# Editing a nanobody against a Trichoderma Cyanovirin-N domain-containing protein

The target is a Cyanovirin-N domain-containing protein from Trichoderma: MAFSQTAQDFRLDGSLLVATVATEAGDWVESVLDINEYIGNNDGFFEFGGSGIFDSVDVESWRLEGPLLITSLYRLDGSLAEEQVINLDDYIGNQDGVLVFNY

The starting nanobody, numbered sequentially along its chain: EVQLVESGGGLVQAGDSLRLSCTASGRTSGLNFVAWFRQAPGKEREFVSVITRLLGRTDYADSVRGRFSISADSAKNTVYLQMNSLKPEDTAVYYCAVGRRFSRDPEKAGSYMDHWGQGTQVTVSS

This is the structural model for those sequences.
């Protein structure tokens, strides 16, 4: 877990988490994980095990603060929910230089 | 299992162009990095170019920057290396490789690739 503990840097690019992380040999490599494959939007709330969350975020609010993913999500009725936060370190790890998602 | 097949190599004269192709078959899920390497006689294999499939971002070794261009056609599961203004120094076996991660250190880039093609010979006569 806790991918950020072995990362030099990381950022969002659309739905993608892009990071430079350490391998077991101590080398730094780039790895990419698509958050859309693992997290969805359930009527304005994060849905782990869902998919496609980036399709219904307020793009201007979609950001990282450290390993914290922050965003407002659109509800089914089209209204915008308040900003919500998840800690990606609780779900994303680094396995020998490859970002992996577990929940 | 992933298999990579390179094609498009050949014998050309200095200043000519060639386009190499790398076609992947099998399961490519998670293999975001597609790269070209080359190995000249008596030299170690060296990084040439990389493209990220999901982002479309490219990078090049300094020796080929401005002359070579990497691109992808996802419908054909194929990556291309367009090689312009070829020089005798470009003579090498060119290899396609794919990986789940990519080292920007040119000396280590090859060791983190997960699958390799068999290579295609490019010969540039003076």

All structures and binding outcomes described here are computed, and none comes from an experiment.

## Tryptophan in place of Arg104

Tryptophan in place of Arg104, in the binder's CDR3, is predicted to strengthen binding. Arginine forms a salt bridge with target Glu30, whereas tryptophan hydrogen-bonds to it and lies against it. The added surface contact may outweigh the lost charge pair. This variant becomes the template, the best design so far, on which further edits are made.

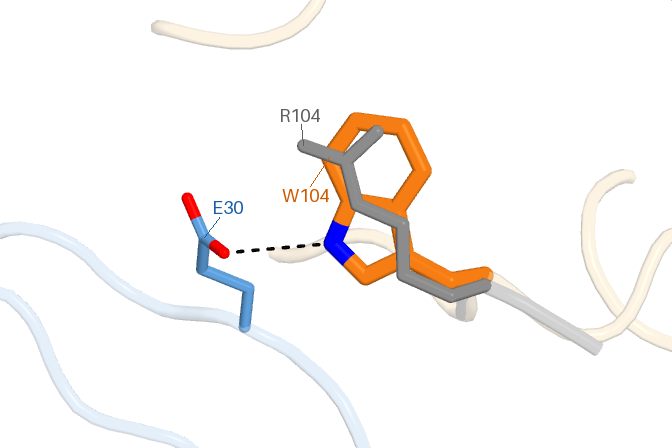
Tryptophan (orange) in place of Arg104 (gray), with target Glu30 (blue). The close-ups each come from a single predicted structure, whose polar contacts are dashed; a bond that most other predictions lack is treated as absent in the text.

## Alanine in place of Phe33

With alanine in place of Phe33 in CDR1, computed binding goes down. The ring rests against target Glu30, while alanine's methyl group makes no lasting contact, presumably because it is too short. Phe33 stays.

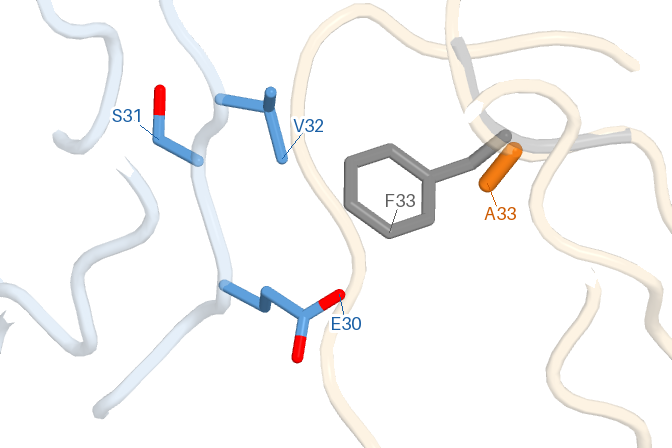
Alanine in place of Phe33, with target Glu30, Ser31 and Val32.

## Aspartate in place of Leu55, glutamate in place of Ser103

This pair is far inferior by the score and is dropped. In the template, CDR2's Leu55 touches target Asp13 and Leu16, and CDR3's Ser103 grazes target Trp28 and Val29. The variant cannot be placed reliably, so repulsion between the new acids and this acidic surface is only a possible explanation.

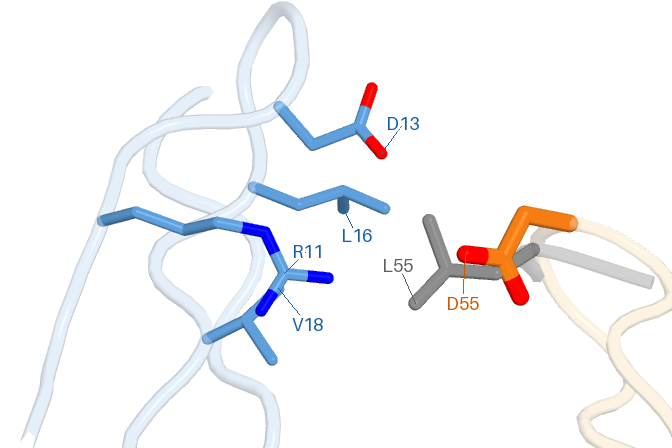
Aspartate in place of Leu55, overlaid on the template's pose, with target Arg11, Asp13 and Leu16.

## Phenylalanine in place of Arg100, leucine in place of Arg101, arginine in place of Trp104

Computed binding falls steeply with these CDR3 edits, and none is kept. The template's Arg100 touches target Val98, while its Arg101 lies along target Val29, Gly97 and Val98 and hydrogen-bonds to the Asp96 backbone. The earlier tryptophan edit is also undone. No dependable binding arrangement emerges, and the loss cannot be assigned to one edit.

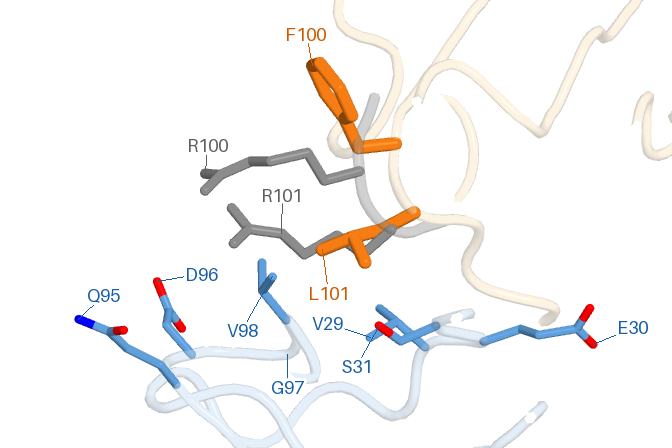
Leucine in place of Arg101 and phenylalanine in place of Arg100, with target Val29, Asp96, Gly97 and Val98.

## Arginine in place of Phe33

Arginine in place of Phe33 is predicted to weaken binding greatly, so the template stands. Arginine still touches target Glu30 and adds a salt bridge, but binder Trp104 loses its hydrogen bond to that glutamate. The two binder side chains may be competing for one partner.

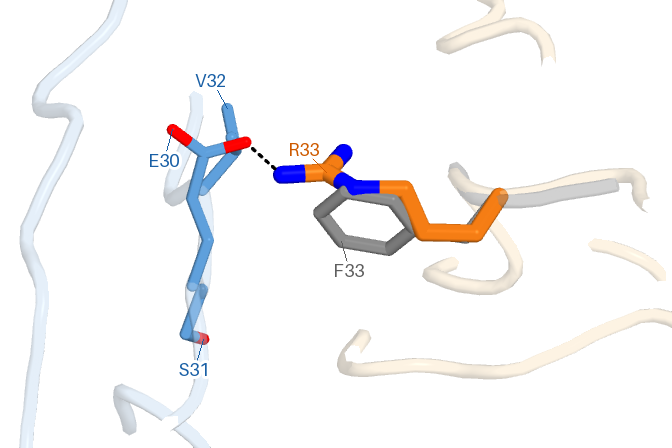
Arginine in place of Phe33, with target Glu30, Ser31 and Val32.

## Valine in place of Arg100

Valine in place of Arg100 leaves computed binding about level and is not adopted. Either side chain meets target Val98, suggesting that this contact relies on hydrocarbon surface more than on charge.

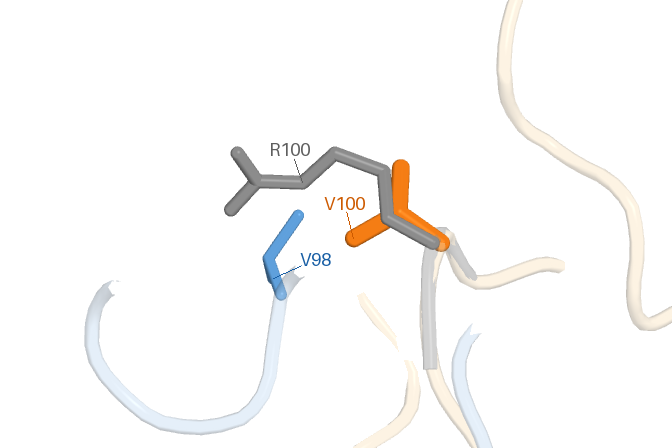
Valine in place of Arg100, with target Val98.

## Phenylalanine in place of Tyr112

Phenylalanine in place of Tyr112, in CDR3, is inferior by the score. The ring still sits against target Thr23, Asp27 and Val29, but without the hydroxyl it loses the hydrogen bonds to Thr23 and Asp27, the likely cost. Binder Lys108 also stops resting against target Asp27, although binder Arg101 gains contact with target Asp96. Tyrosine is retained.

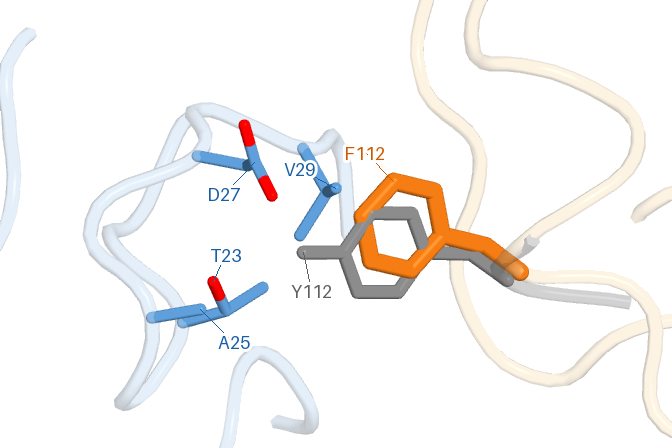
Phenylalanine in place of Tyr112, with target Thr23, Asp27 and Val29.

## Tyrosine in place of Asn32, glutamate in place of Leu55

Computed binding goes up with this pair, and both edits enter the template. In CDR1, asparagine's hydrogen bond to the backbone of target Val32 gives way to tyrosine lying against that nonpolar residue. Glutamate gives up leucine's contacts with target Asp13 and Leu16 and brings a like charge near Asp13. Tyrosine looks the more helpful edit, but the trial does not separate them.

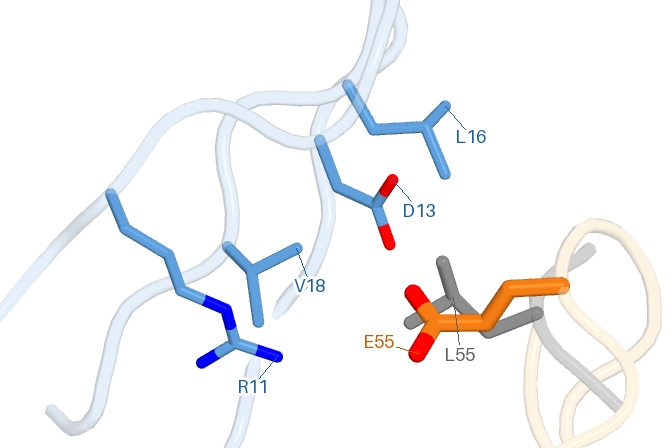
Glutamate in place of Leu55, with target Arg11, Asp13 and Leu16.

## Asparagine in place of Ser29, methionine in place of Phe33

Together these CDR1 edits are predicted to weaken binding sharply, and both are discarded. Asparagine loses serine's faint touch on target Glu37. Methionine still reaches target Glu30, and binder Glu55 even gains a salt bridge with target Arg11. These contacts do not explain the drop, though a need for the flat ring would fit every edit at position 33.

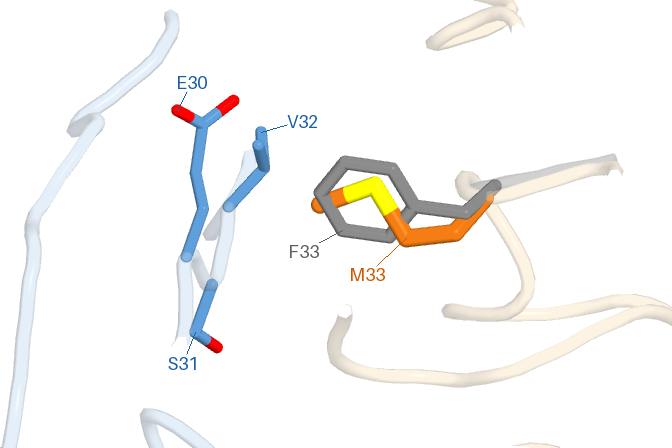
Methionine in place of Phe33, with target Glu30, Ser31 and Val32.

## Phenylalanine in place of Ser29

Phenylalanine in place of Ser29 makes little difference by the score. The ring settles against target Glu37, which serine only brushes, yet the fuller contact brings no clear benefit. The template keeps serine.

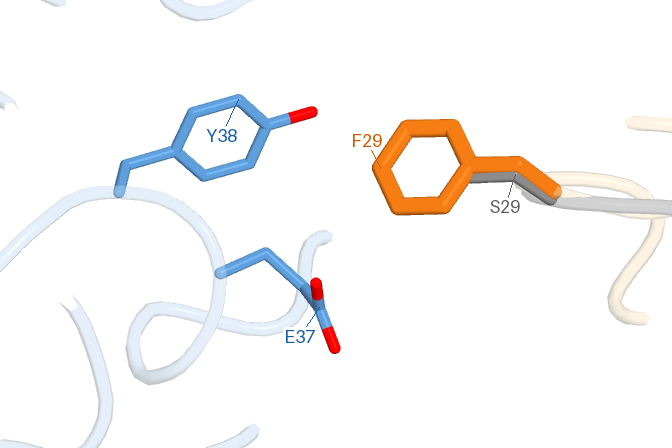
Phenylalanine in place of Ser29, with target Glu37 and Tyr38.

## Aspartate in place of Ser29

With aspartate in place of Ser29, computed binding holds steady and the template is unchanged. Serine's light touch on target Glu37 disappears, and aspartate finds no regular partner, which may be why its charge is tolerated.

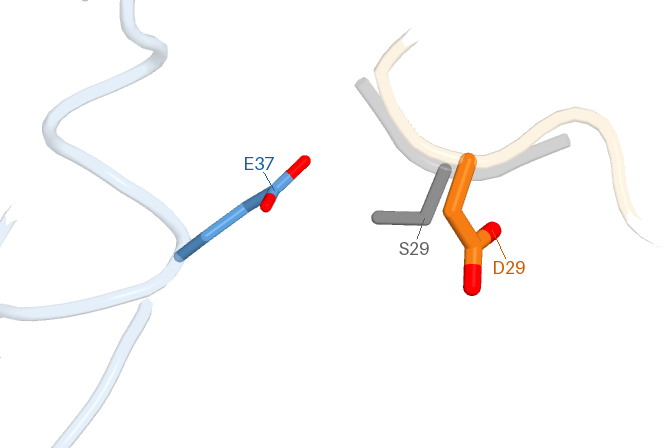
Aspartate in place of Ser29, with target Glu37.

## Phenylalanine in place of Ser29, isoleucine in place of Leu31, tryptophan in place of Leu54

This combination is superior by the score and becomes the template. In CDR2, Leu54 reaches only target Leu16, whereas tryptophan spreads across Leu16, Val18, Glu30 and Val32, a largely nonpolar patch of strand suited to a broad ring. Binder Phe29 meets target Glu37, and neither side chain at CDR1 position 31 makes lasting contact.

Elsewhere, target Arg11 gains a salt bridge with binder Glu55 and is no longer close to the like charge of binder Arg57. Binder Trp104 stops lying against target Glu30 but keeps its hydrogen bond. Since Phe29 alone is neutral, Trp54 is the likeliest contributor, although it is not tested separately.

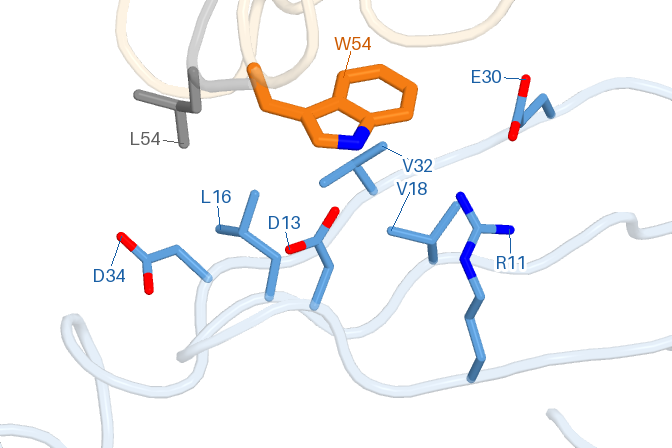
Tryptophan in place of Leu54, with target Leu16, Val18, Glu30 and Val32.

## Tyrosine in place of Arg101

Tyrosine in place of Arg101 sends computed binding far down, so arginine stays. Tyrosine preserves the contacts with target Val29, Gly97 and Val98 and adds Ser31, leaving the loss unexplained by contacts. Arginine's flexibility, or its positive charge near target Asp96, may matter.

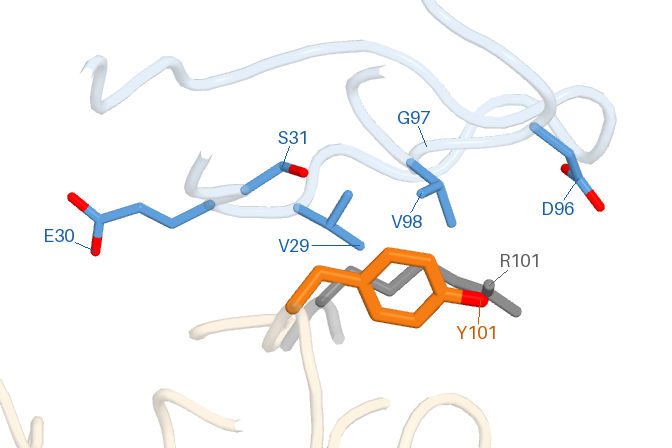
Tyrosine in place of Arg101, with target Val29, Ser31, Gly97 and Val98.

## Isoleucine in place of Phe29

By the score, isoleucine in place of Phe29 is roughly equivalent, and it is not taken up. Contact with target Glu37 lapses and binder Arg57 again lies near target Arg11, at no evident net cost.

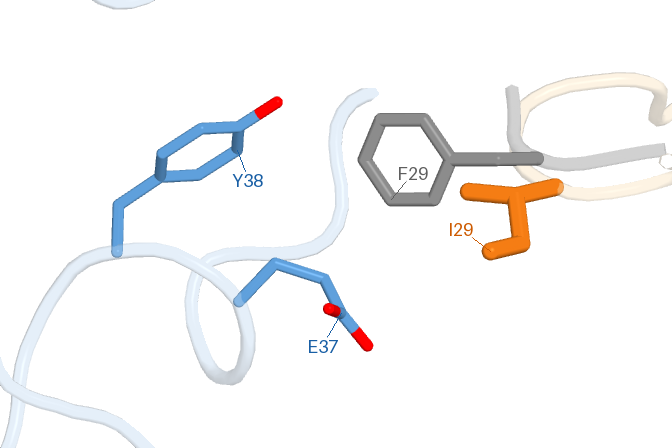
Isoleucine in place of Phe29, with target Glu37 and Tyr38.

## Leucine in place of Trp54 and of Glu55, phenylalanine in place of Tyr112

These edits are predicted to weaken binding severely and are set aside. Leu54 retains only target Leu16 from tryptophan's patch. Leu55 touches target Asp13, Leu16 and Val18 but forfeits the salt bridge to Arg11, and Phe112 again lacks the hydrogen bonds to target Thr23 and Asp27. Several losses probably combine, despite new contacts from binder Phe33, Arg101 and Trp104.

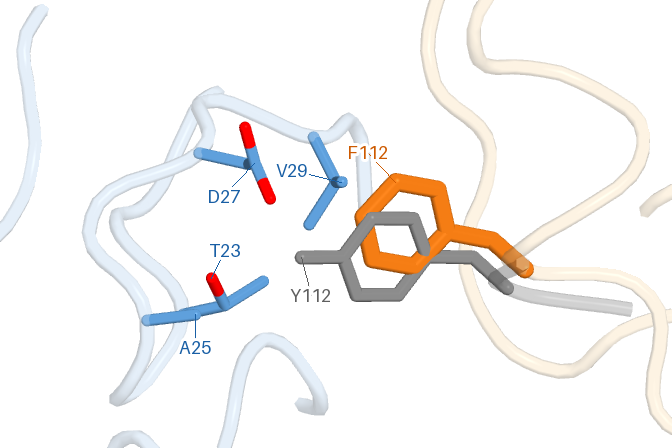
Phenylalanine in place of Tyr112, with target Thr23, Asp27 and Val29.

## Arginine in place of Phe29

Computed binding hardly moves with arginine in place of Phe29, and phenylalanine remains. Arginine keeps the contact with target Glu37 and adds a salt bridge. The attraction may do little more than repay the cost of removing water from the two charges.

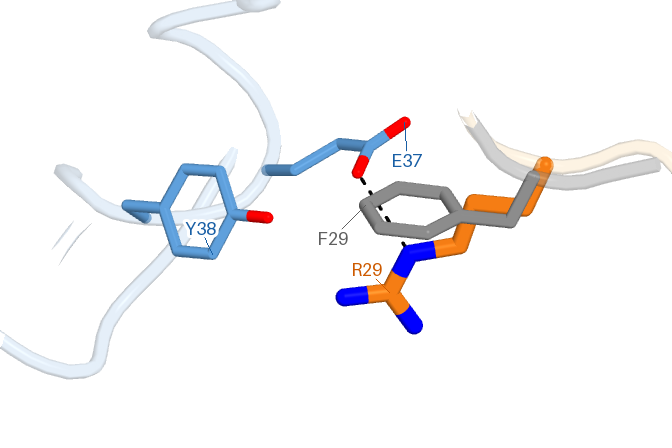
Arginine in place of Phe29, with target Glu37 and Tyr38.

## Arginine in place of Phe29, glycine in place of Phe102, leucine in place of Tyr112

This variant is far inferior by the score and is rejected. It has no trustworthy placement on the target. In the template, CDR3's Phe102 forms a main-chain hydrogen bond with the backbone of target Glu30, which a flexible glycine might destabilize. Leucine cannot supply tyrosine's hydrogen bonds to target Thr23 and Asp27. Because Arg29 alone is neutral, suspicion falls on the CDR3 edits.

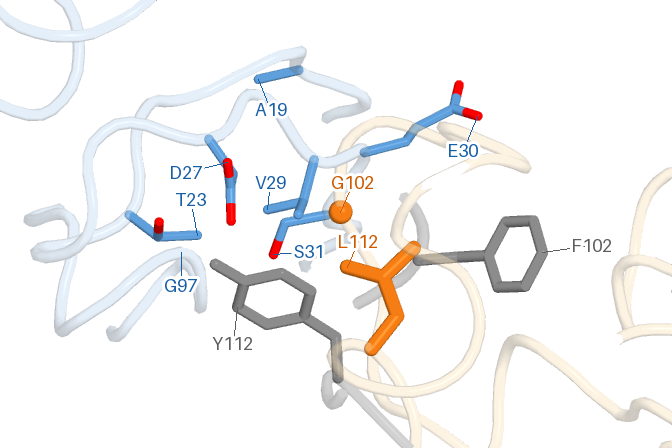
Leucine in place of Tyr112 and glycine in place of Phe102, overlaid on the template's pose, with target Thr23, Asp27, Val29 and Glu30.

## Methionine in place of Glu55, leucine in place of Ser103

Computed binding goes down with this pair, so neither edit is kept. Methionine has no stable contact, removing both the salt bridge to target Arg11 and the like charge near Asp13 and Glu30. Leucine presses against target Asp27 and Val29, where serine only skims Trp28 and Val29. Binder Arg57 also loses its salt bridge with target Glu30, and the lost bridges may outweigh leucine's added contact.

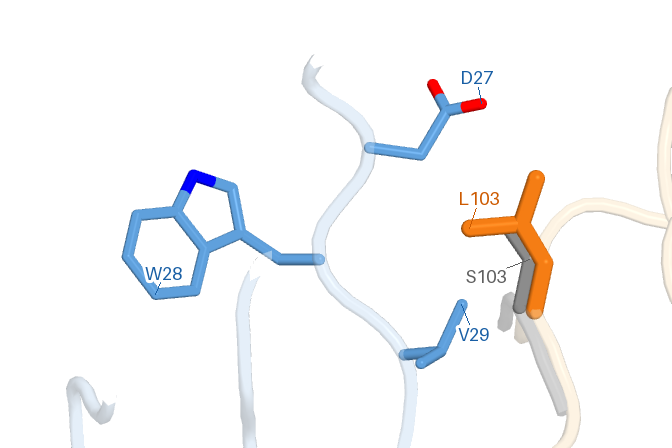
Leucine in place of Ser103, with target Asp27, Trp28 and Val29.

## Arginine in place of Tyr32, glycine in place of Arg101

A large weakening of binding is predicted for these edits, and the template stands. They remove the ring that meets target Val32 and the long side chain spanning target Val29, Gly97 and Val98. The modelled complex is too uncertain to show new contacts, and either edit or both could be responsible.

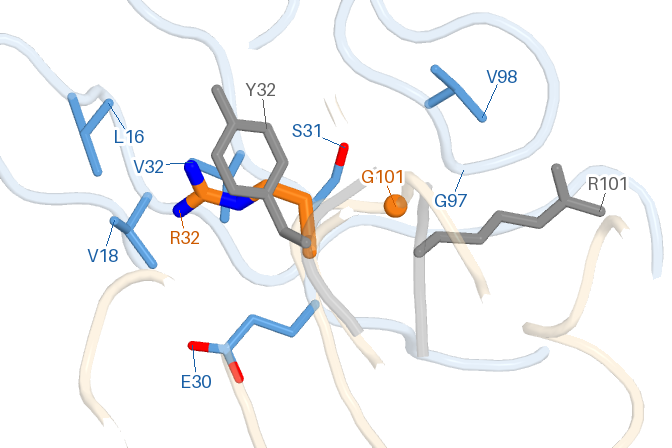
Glycine in place of Arg101 and arginine in place of Tyr32, overlaid on the template's pose, with target Val32, Gly97 and Val98.

## The final design

The best design overall is the last template: EVQLVESGGGLVQAGDSLRLSCTASGRTFGIYFVAWFRQAPGKEREFVSVITRWEGRTDYADSVRGRFSISADSAKNTVYLQMNSLKPEDTAVYYCAVGRRFSWDPEKAGSYMDHWGQGTQVTVSS

It differs from the start by Phe29, Ile31, Tyr32, Trp54, Glu55 and Trp104. Its computed binding is far stronger, and its interface is predicted with confidence.

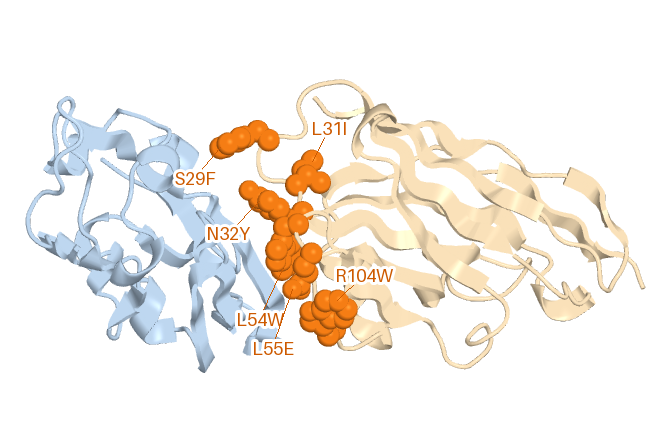
The final complex, with the target pale blue, the binder pale orange and side chains that differ from the start as orange spheres.

## What this target wants from a binder

The predictions favor aromatic side chains over the target's strands around Glu30. Binder Phe33 rests against that glutamate, Trp104 hydrogen-bonds to it, and Phe102 pairs with its backbone. Binder Trp54 covers target Leu16, Val18 and Val32, with binder Tyr32 also on Val32, though support for these two comes from combined edits.

They also favor particular polar groups: the hydroxyl of binder Tyr112 at target Thr23 and Asp27, and arginine at position 101 along target Val29, Gly97 and Val98. Salt bridges join binder Glu55, Arg57 and Lys108 to target Arg11, Glu30 and Asp27 respectively, but their separate worth is untested. Binder position 29 accepts varied chemistry, and position 100 tolerates valine.

The predictions argue against replacing Phe33 or Arg101, removing the Tyr112 hydroxyl and, less certainly, enlarging Ser103 or putting glycine at position 102. Although the site is acidic, adding positive charge is not enough: arginine forms a salt bridge at binder positions 29, 33 and 104, yet at none is it predicted to bind better than the aromatic residue.